The target is a VRR-NUC domain-containing protein from Pseudomonadota.

Target sequence: MMTVEKDIEKYLIKRAKEIGALVRKCQWVGHNHCPDRILMLPHMTLWVEVKAPKQKPRAGQQREHERMRQHGQWVTVVASRADVDCLIAKLNDSES

Starting nanobody, numbered sequentially along its chain: EVQLVESGGGLVQAGGSLRLSCVASGIISRLNNMAWYRQPPGNERDWVATIFRGLTQYADSVKGRFTVSRDNAKNTLYLQMNSLEPEDTATYYCWDQNRNIWGQGTLVTVSS

Structure prediction before any mutation:
């Protein structure tokens, strides 16, 4: 049986691949709170944390995400298939 | 050679607004992965906002008050700053992350 979080993650992988992203599961060695997935696109790399609906990153995750953003990383959270669709649309929005 | 030049800084009263501009010059015309940082007096440079295509991110301290946007025809990145607070006082820099090029900065002073 697939959890709601696992369903959202599988959907993220599918939609990211459709726009040409290389998708990998990530884990820090020796540190906590690595985001779940990295999406690699030309000129941009994005870290994605997947949560079940109505859930937010825990305080430790939020601190790590902010630290990553301070170092030039894109870090976002998706908690629904709709969040995934919105993210993919924004990544694929080419304003010439 | 690509250069970034910020402008639009100045003195403003708390509650006021400013729009900063960052104009890119050189042989490369597109602004793909761009950010605004700020350095408050005597402090480290802090991330403010980042933009890539339709995707934007904001530091919690500016979320809802600041908006990053771009005009590709003018090779210009903007930072609209509303409801300014004294804590927003800083030199603001734009950064082209892909090229690792920084502008020289524009000073924003918010008086109480």
């Amino acid at each position: 049986m697939m959890t709601v979080e696992k369903d959202i993650e599988k959907y993220l992988i599918k939609r990211a691949k459709e726009i040409g992203a290389l998708v990998r599961k990530c884990q820090w060695v020796g540190h906590n709170h690595c985001p779940d997935r990295i999406l690699m696109l030309p000129h941009m790399t994005l870290w994605v944390e997947v949560k079940a609906p109505k859930q937010k990153p825990r305080a430790g995750q939020q601190r790590e995400h902010e630290r990553m953003r301070q170092h030039g990383q894109w870090v976002t959270v998706v908690a629904s298939r709709a969040d995934v669709d919105c993210l993919i649309a924004k990544l694929n929005d080419s304003e010439s | 050679e690509v250069q970034l030049v910020e402008s639009g800084g100045g003195l403003v009263q708390a509650g006021g607004s400013l729009r900063l501009s960052c104009v890119a010059s050189g042989i490369i015309s597109r602004l793909n992965n761009m950010a605004w940082y700020r350095q408050p007096p005597g402090n480290e440079r802090d991330w403010v906002a980042t933009i890539f295509r339709g995707l934007t991110q904001y530091a919690d301290s500016v979320k809802g008050r600041f908006t990053v946007s771009r005009d590709n025809a003018k090779n210009t990145l903007y930072l609209q700053m509303n409801s300014l607070e004294p804590e927003d006082t800083a030199t603001y820099y734009c950064w082209d992350q892909n090229r690792n090029i920084w502008g020289q900065g524009t000073l924003v002073t918010v008086s109480s």

Every structure and outcome below is a model's prediction, plausible but not verified by experiment.

## Mutant 1: R53I+N98F

Binder R53, in CDR2, hydrogen-bonds to the backbone of target L91 and rests against D93. Binder N98, in CDR3, touches target H43 and bonds to its backbone. Is the R53I+N98F mutant a weaker or stronger partner for the target?

Prediction: Much weaker than the starting design, it appears. The model finds no reliable bound arrangement. Neither new side chain can form the old hydrogen bonds, a plausible cause, though the blame cannot be divided between them.

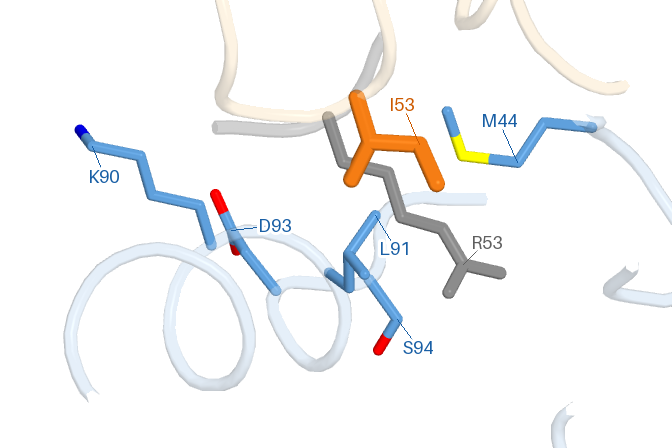
R53I, with the old side chain in gray, the new one in orange, and target M44, K90, L91, D93 and S94 in blue. These views use one predicted model apiece and draw its polar contacts as dashes; only those that persist from model to model count as bonds in the text.

## Mutant 2: I51D

Binder I51, in CDR2, only grazes target W74. What is your verdict on I51D: tighter, looser, or the same binding?

Prediction: Looser, so the starting design remains the running best. D51 still grazes W74. Binder R53 gains a hydrogen bond to the backbone of target D93, while binder G54 loses its backbone bond to target K90. A charge at this hydrophobic position may unsettle the loop.

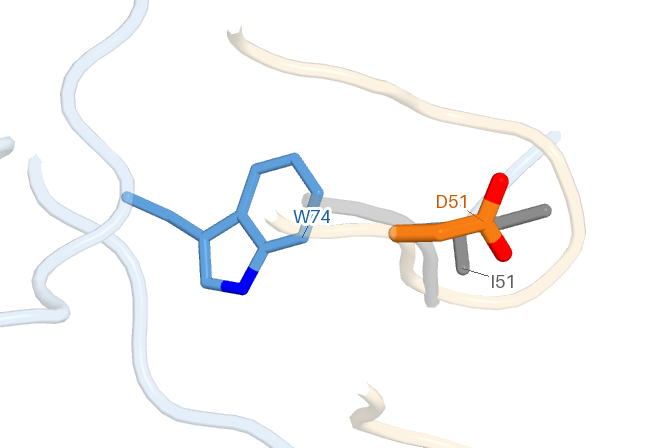
I51D beside target W74.

## Mutant 3: F52Y+G54A

In CDR2, binder F52 nestles among target H43, M44, W74 and L91, and binder G54 bonds backbone to backbone with target K90. Should you expect F52Y+G54A to boost binding?

Prediction: Yes, a boost is likely, and this mutant becomes the running best. Y52 keeps the same neighbours, while A54 retains the bond and adds packing against target K90 and D93. The extra methyl may fill a small gap, but either replacement could be responsible.

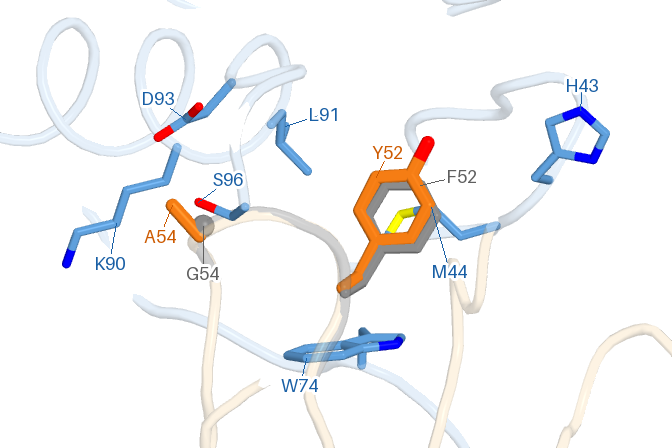
F52Y+G54A among target H43, M44, W74, K90, L91 and D93.

## Mutant 4: I51L+Y52F

Binder I51 brushes target W74, and binder Y52 lies against target H43, M44, W74 and L91. Does I51L+Y52F make a weaker or stronger partner than the running best?

Prediction: Weaker, it appears. Both positions keep their contacts and binder D60 now meets target E66, but hydrogen bonds disappear between binder N33 and target W74, and between binder N98 and target H43. This pair alone cannot tell us whether leucine's shape or the missing hydroxyl matters more.

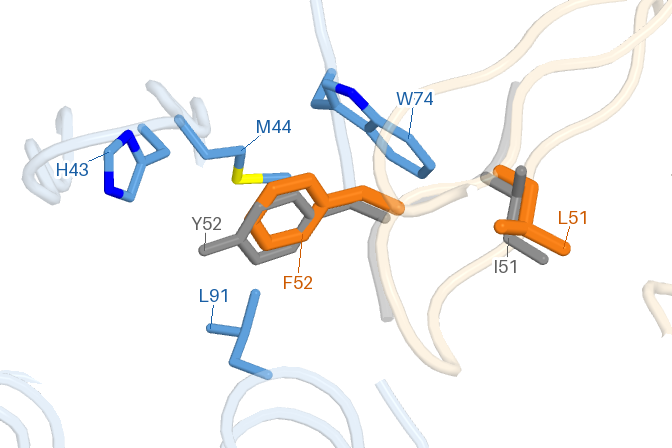
I51L+Y52F with target H43, M44, W74 and L91.

## Mutant 5: I51D

Binder I51, still at the fringe of target W74, now has Y52 and A54 in its loop. What is your verdict on I51D in this setting: tighter, looser, or the same?

Prediction: Looser again. D51 hardly engages the target. The binder gains contacts with target H43, W74 and G72, but its Q57 loses packing on target R69 and a bond to the Q73 backbone. Two declines suggest that position 51 supports the binder's own structure and tolerates aspartate poorly.

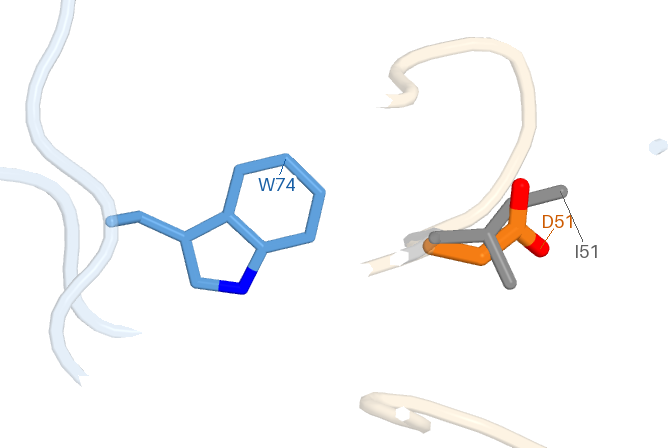
I51D next to target W74.

## Mutant 6: Y52T+Q97E

Binder Y52 covers the target patch of H43, M44, W74 and L91, while binder Q97, in CDR3, bonds to the backbone of target G72. Should you expect Y52T+Q97E to boost binding?

Prediction: No, expect a steep decline. No convincing complex emerges. Threonine is probably too small to cover the patch, and charged glutamate cannot donate a hydrogen bond as glutamine can. Either change could explain the result.

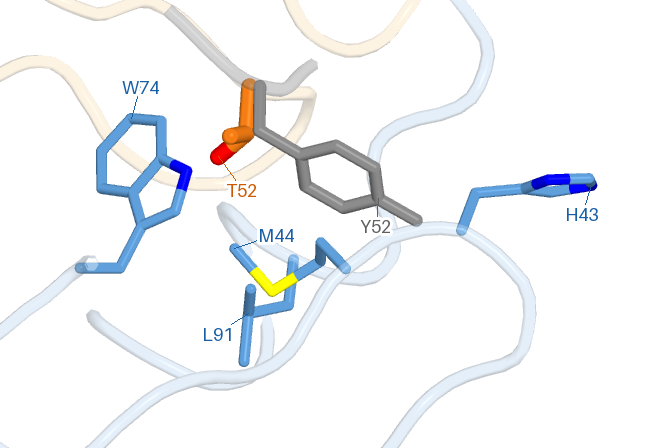
Y52T, laid onto the earlier design's pose, with target H43, M44, W74 and L91.

## Mutant 7: A54D

Binder A54 sits against target K90 and D93 and shares a backbone hydrogen bond with K90. Is the A54D mutant a weaker or stronger partner?

Prediction: Weaker, it appears. D54 touches both residues but loses the backbone bond. It also puts a negative charge beside target D93, and that repulsion probably outweighs any attraction to the lysine.

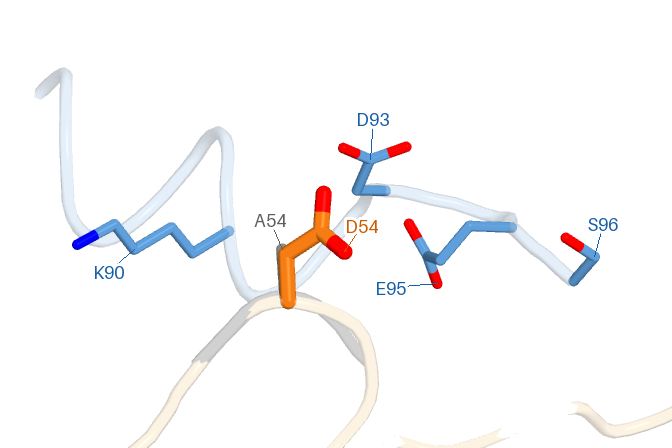
A54D near target K90, D93, E95 and S96.

## Mutant 8: N32P

Binder N32, in CDR1, makes no lasting contact with the target. Your verdict on N32P: tighter, looser, or the same binding?

Prediction: About the same, and the replacement is not kept. P32 does not engage the target either. Proline restricts the backbone, but this part of the loop seems to accommodate it.

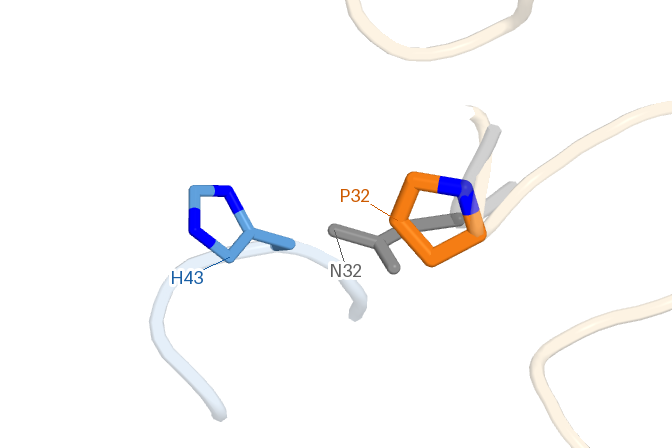
N32P with target H43.

## Mutant 9: Y52R

The ring of binder Y52 contacts target H43, M44, W74 and L91. Should you expect Y52R to boost binding?

Prediction: No, expect a large drop. The model can no longer place the binder with confidence, and here a single replacement is responsible. Arginine is large, but its flexible, charged side chain is probably a poor substitute for a ring on this mostly hydrophobic surface.

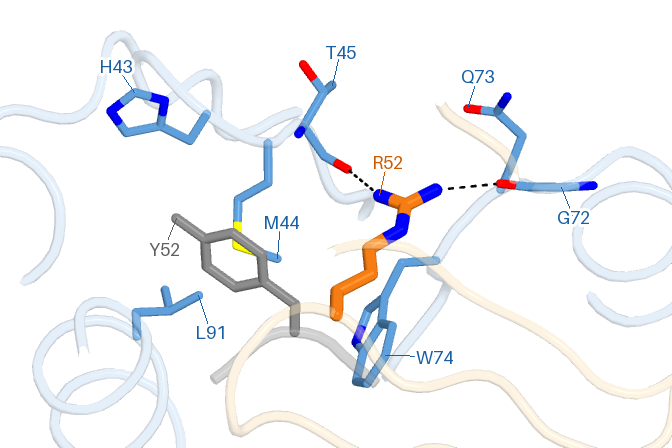
Y52R among target H43, M44, G72, Q73, W74 and L91.

## Mutant 10: R53T+Q57M

Binder R53 bonds to the backbone of target L91 and touches D93. Binder Q57, also in CDR2, leans on target R69 and W74, and hydrogen-bonds to R69 and the backbones of Q73 and V75. Is R53T+Q57M a weaker or stronger partner?

Prediction: Far weaker, it appears, with no dependable binding geometry. Methionine lacks glutamine's hydrogen-bonding amide and threonine lacks arginine's reach, so both may contribute.

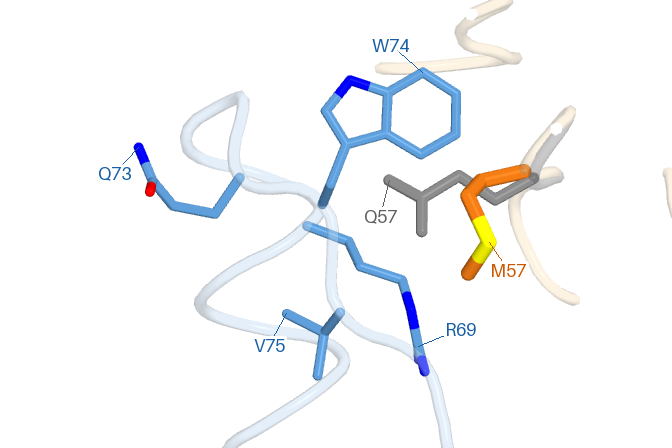
Q57M, laid onto the earlier design's pose, with target R69, Q73, W74 and V75.

## Mutant 11: N33S+Y52V

Binder N33, in CDR1, hydrogen-bonds to target W74, part of the patch under binder Y52. What is your verdict on N33S+Y52V: tighter, looser, or the same?

Prediction: Much looser. The model settles on no trustworthy complex. Valine is hydrophobic but probably too short to replace the ring, although the shorter side chain at position 33 may add to the damage.

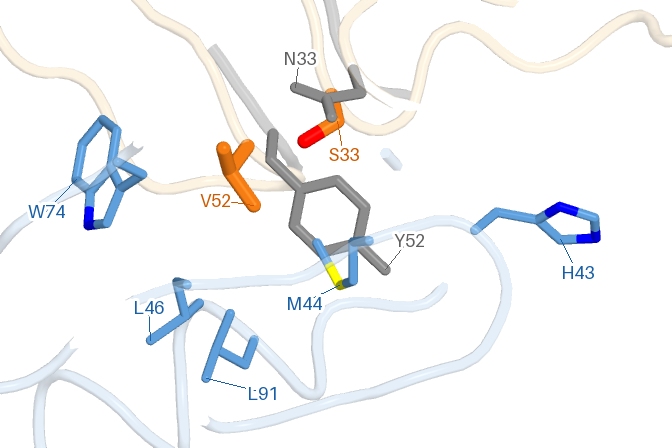
N33S+Y52V with target H43, M44, L46, W74 and L91.

## Mutant 12: I51L

Binder I51 makes only glancing contact with target W74. Should you expect I51L, this time alone, to boost binding?

Prediction: No, expect little change, and the running best stands. L51 stays peripheral. Binder D60 gains contacts with target E66, while binder N33, W47 and N98 lose hydrogen bonds. Mutant 4 differs from this one only by Y52F, so its decline points to a benefit from tyrosine's hydroxyl, though the contacts do not show why.

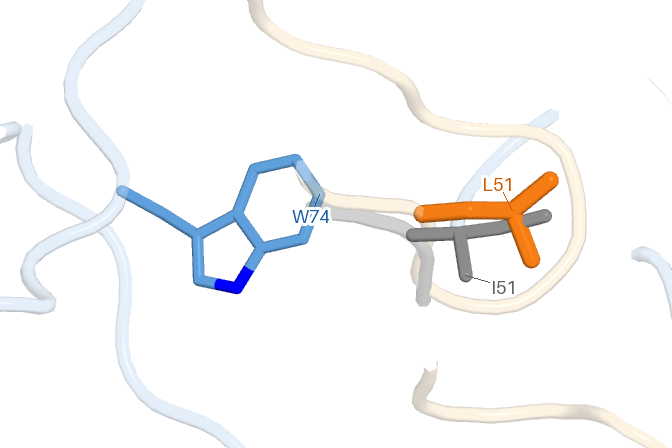
I51L beside target W74.

## Mutant 13: R53M+L55I

Binder R53 contacts target D93 and the L91 backbone. Nearby in CDR2, binder L55 fits against target W74, L87 and K90. Is the R53M+L55I mutant a weaker or stronger partner?

Prediction: Much weaker, it appears. No credible docking is found. Methionine removes a charge and hydrogen-bond donors, and isoleucine's earlier branching may spoil leucine's fit. Each mutant lacking R53 has fared badly, but always with a second replacement present.

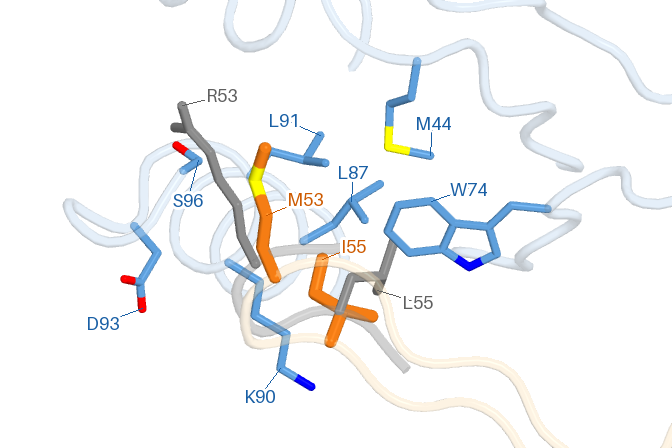
R53M+L55I among target W74, L87, K90, L91 and D93.

## Mutant 14: Y52V+A54S

Binder Y52 occupies the patch around target W74, and binder A54 adjoins target K90 and D93. Your verdict on Y52V+A54S: tighter, looser, or the same binding?

Prediction: Far looser, without a well-defined bound position. Serine's effect is unknown on its own, but the result matches the other mutants that lose the aromatic ring at position 52.

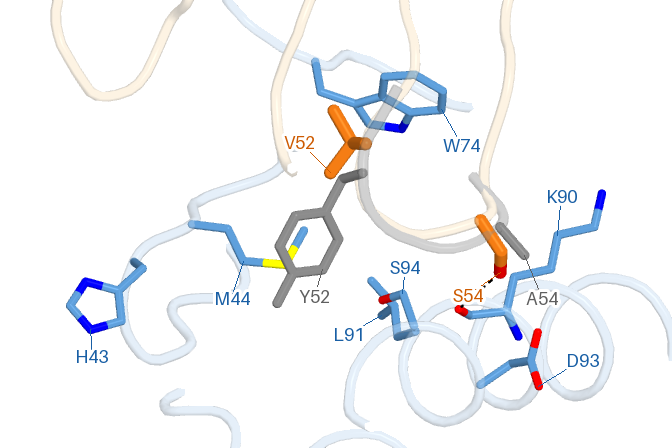
Y52V+A54S with target H43, M44, W74, K90, L91 and D93.

## Mutant 15: S29D+N32L

Neither S29 nor N32, both in the binder's CDR1, touches the target consistently. Should you expect S29D+N32L to boost binding?

Prediction: Yes, a boost is likely, and both replacements join the running best. L32 now rests on target H43, D29 has no stable contact, and binder R53 loses its bond to target L91. Leucine's added packing is the more visible explanation, but an effect of D29 cannot be excluded.

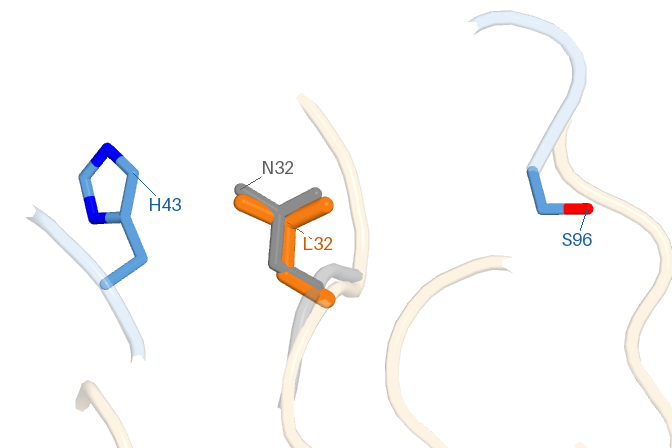
N32L with target H43 and S96.

## Mutant 16: T50R

Binder T50, in CDR2, lies against target W74. Is the T50R mutant a weaker or stronger partner?

Prediction: Stronger, it appears, and T50R is carried forward. R50 packs against target G72 and W74 and hydrogen-bonds to the backbones of R69 and Q73. Binder R53 regains its bond to target L91 and touches N92, while binder Q57 loses its bond to target R69. Arginine's long stem probably preserves the packing while its tip reaches backbone oxygens that threonine cannot.

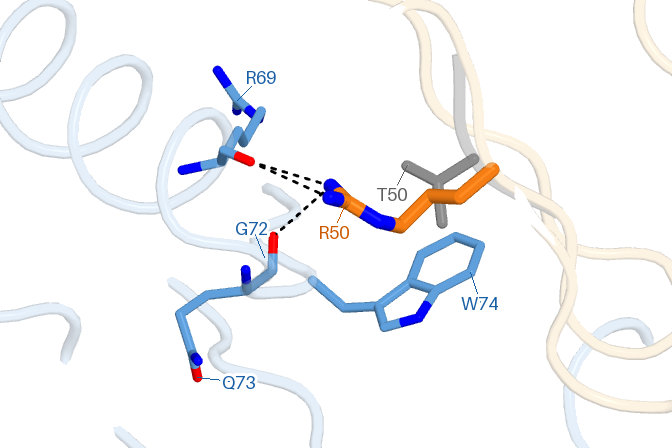
T50R among target R69, G72, Q73 and W74.

## Mutant 17: N33I

Binder N33 now hydrogen-bonds to target W74 and the H43 backbone. What is your verdict on N33I: tighter, looser, or the same?

Prediction: About the same, so N33 stays. I33 merely skims target H43, M44 and W74. Binder N98 loses its bond to target H43, and the backbone of binder D60 gains one to target E66. The asparagine's bonds seem dispensable, perhaps because they do little more than replace bonds to water.

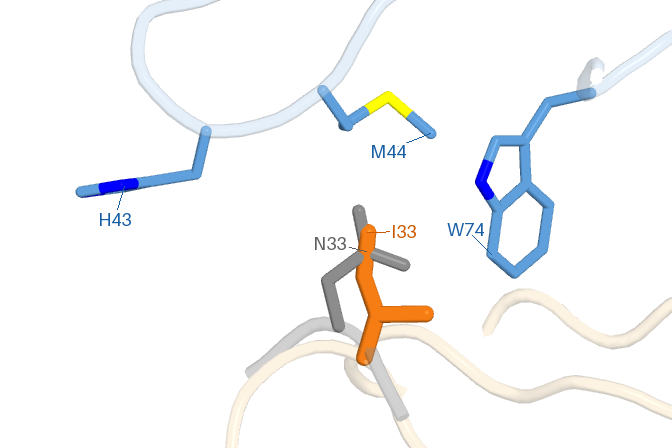
N33I near target H43, M44 and W74.

## Mutant 18: A59K

Binder A59, in CDR2, scarcely reaches target Q70. Should you expect A59K to boost binding?

Prediction: Yes, a boost is likely, giving a new running best. K59 forms a salt bridge with E66 on a target helix. Binder framework residues Y37 and R45 gain hydrogen bonds to that helix, while binder R50 loses its bond to target Q73 and binder R53 lets go of target L91 and N92. Pairing opposite charges probably secures this edge of the interface.

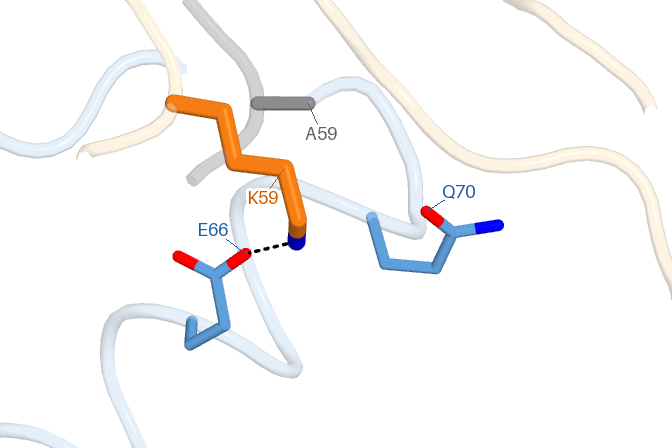
A59K with target E66 and Q70.

## Mutant 19: R50T+N98V

Binder R50 bonds to the backbone of target R69 and lies across G72 and W74. Binder N98 bonds to the backbone of target H43. Is R50T+N98V a weaker or stronger partner?

Prediction: Far weaker, it appears, and neither replacement is kept. T50 touches only target W74, and V98 meets target H43 without a hydrogen bond. Binder Q57 recovers contacts with target R69, but binder Y37, W47 and L55 lose some of theirs. Undoing the helpful T50R probably explains part of the drop; the share of N98V is unknown.

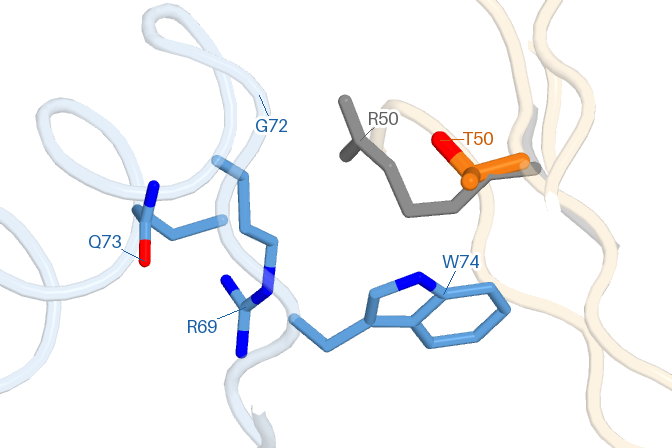
R50T with target R69, G72, Q73 and W74.

## The overall best

Mutant 18 carries S29D+N32L+T50R+F52Y+G54A+A59K and is predicted to bind far better than the starting design, through a confidently modelled interface.

Final sequence: EVQLVESGGGLVQAGGSLRLSCVASGIIDRLLNMAWYRQPPGNERDWVARIYRALTQYKDSVKGRFTVSRDNAKNTLYLQMNSLEPEDTATYYCWDQNRNIWGQGTLVTVSS

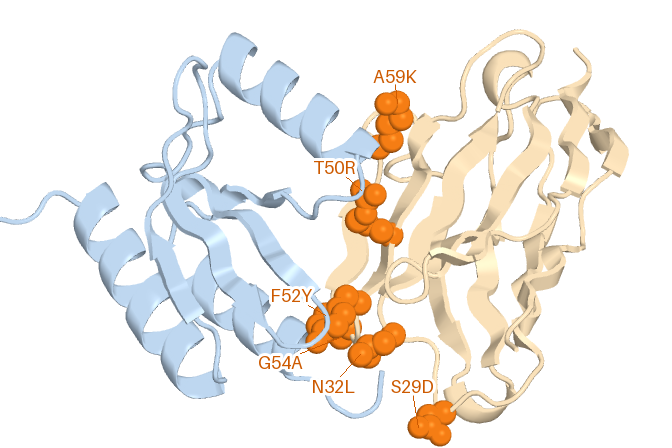
The whole final complex, with the target in pale blue, the binder in pale orange, and side chains that differ from the start as orange spheres.

## What this target wants from a binder

The predictions favor an interface led by CDR2 and centred on target W74. The clearest requirement is an aromatic ring at binder position 52, preferably tyrosine, covering target H43, M44, W74 and L91. Arginine is favored at binder position 50, where it reaches the target backbone, and lysine at 59, opposite target E66. A small alanine at binder position 54 and a leucine at 32 add packing, although each arrives with another replacement.

Binder R53, L55, Q57, Q97 and N98 look worth keeping for their hydrogen bonds or packing, with the caution that the evidence comes only from paired replacements. There is more freedom at binder position 33, which accepts isoleucine, and at 51, which accepts leucine.

The predictions argue against small or charged side chains at binder position 52, aspartate at the hydrophobic position 51, and a negative charge at 54, where it faces target D93.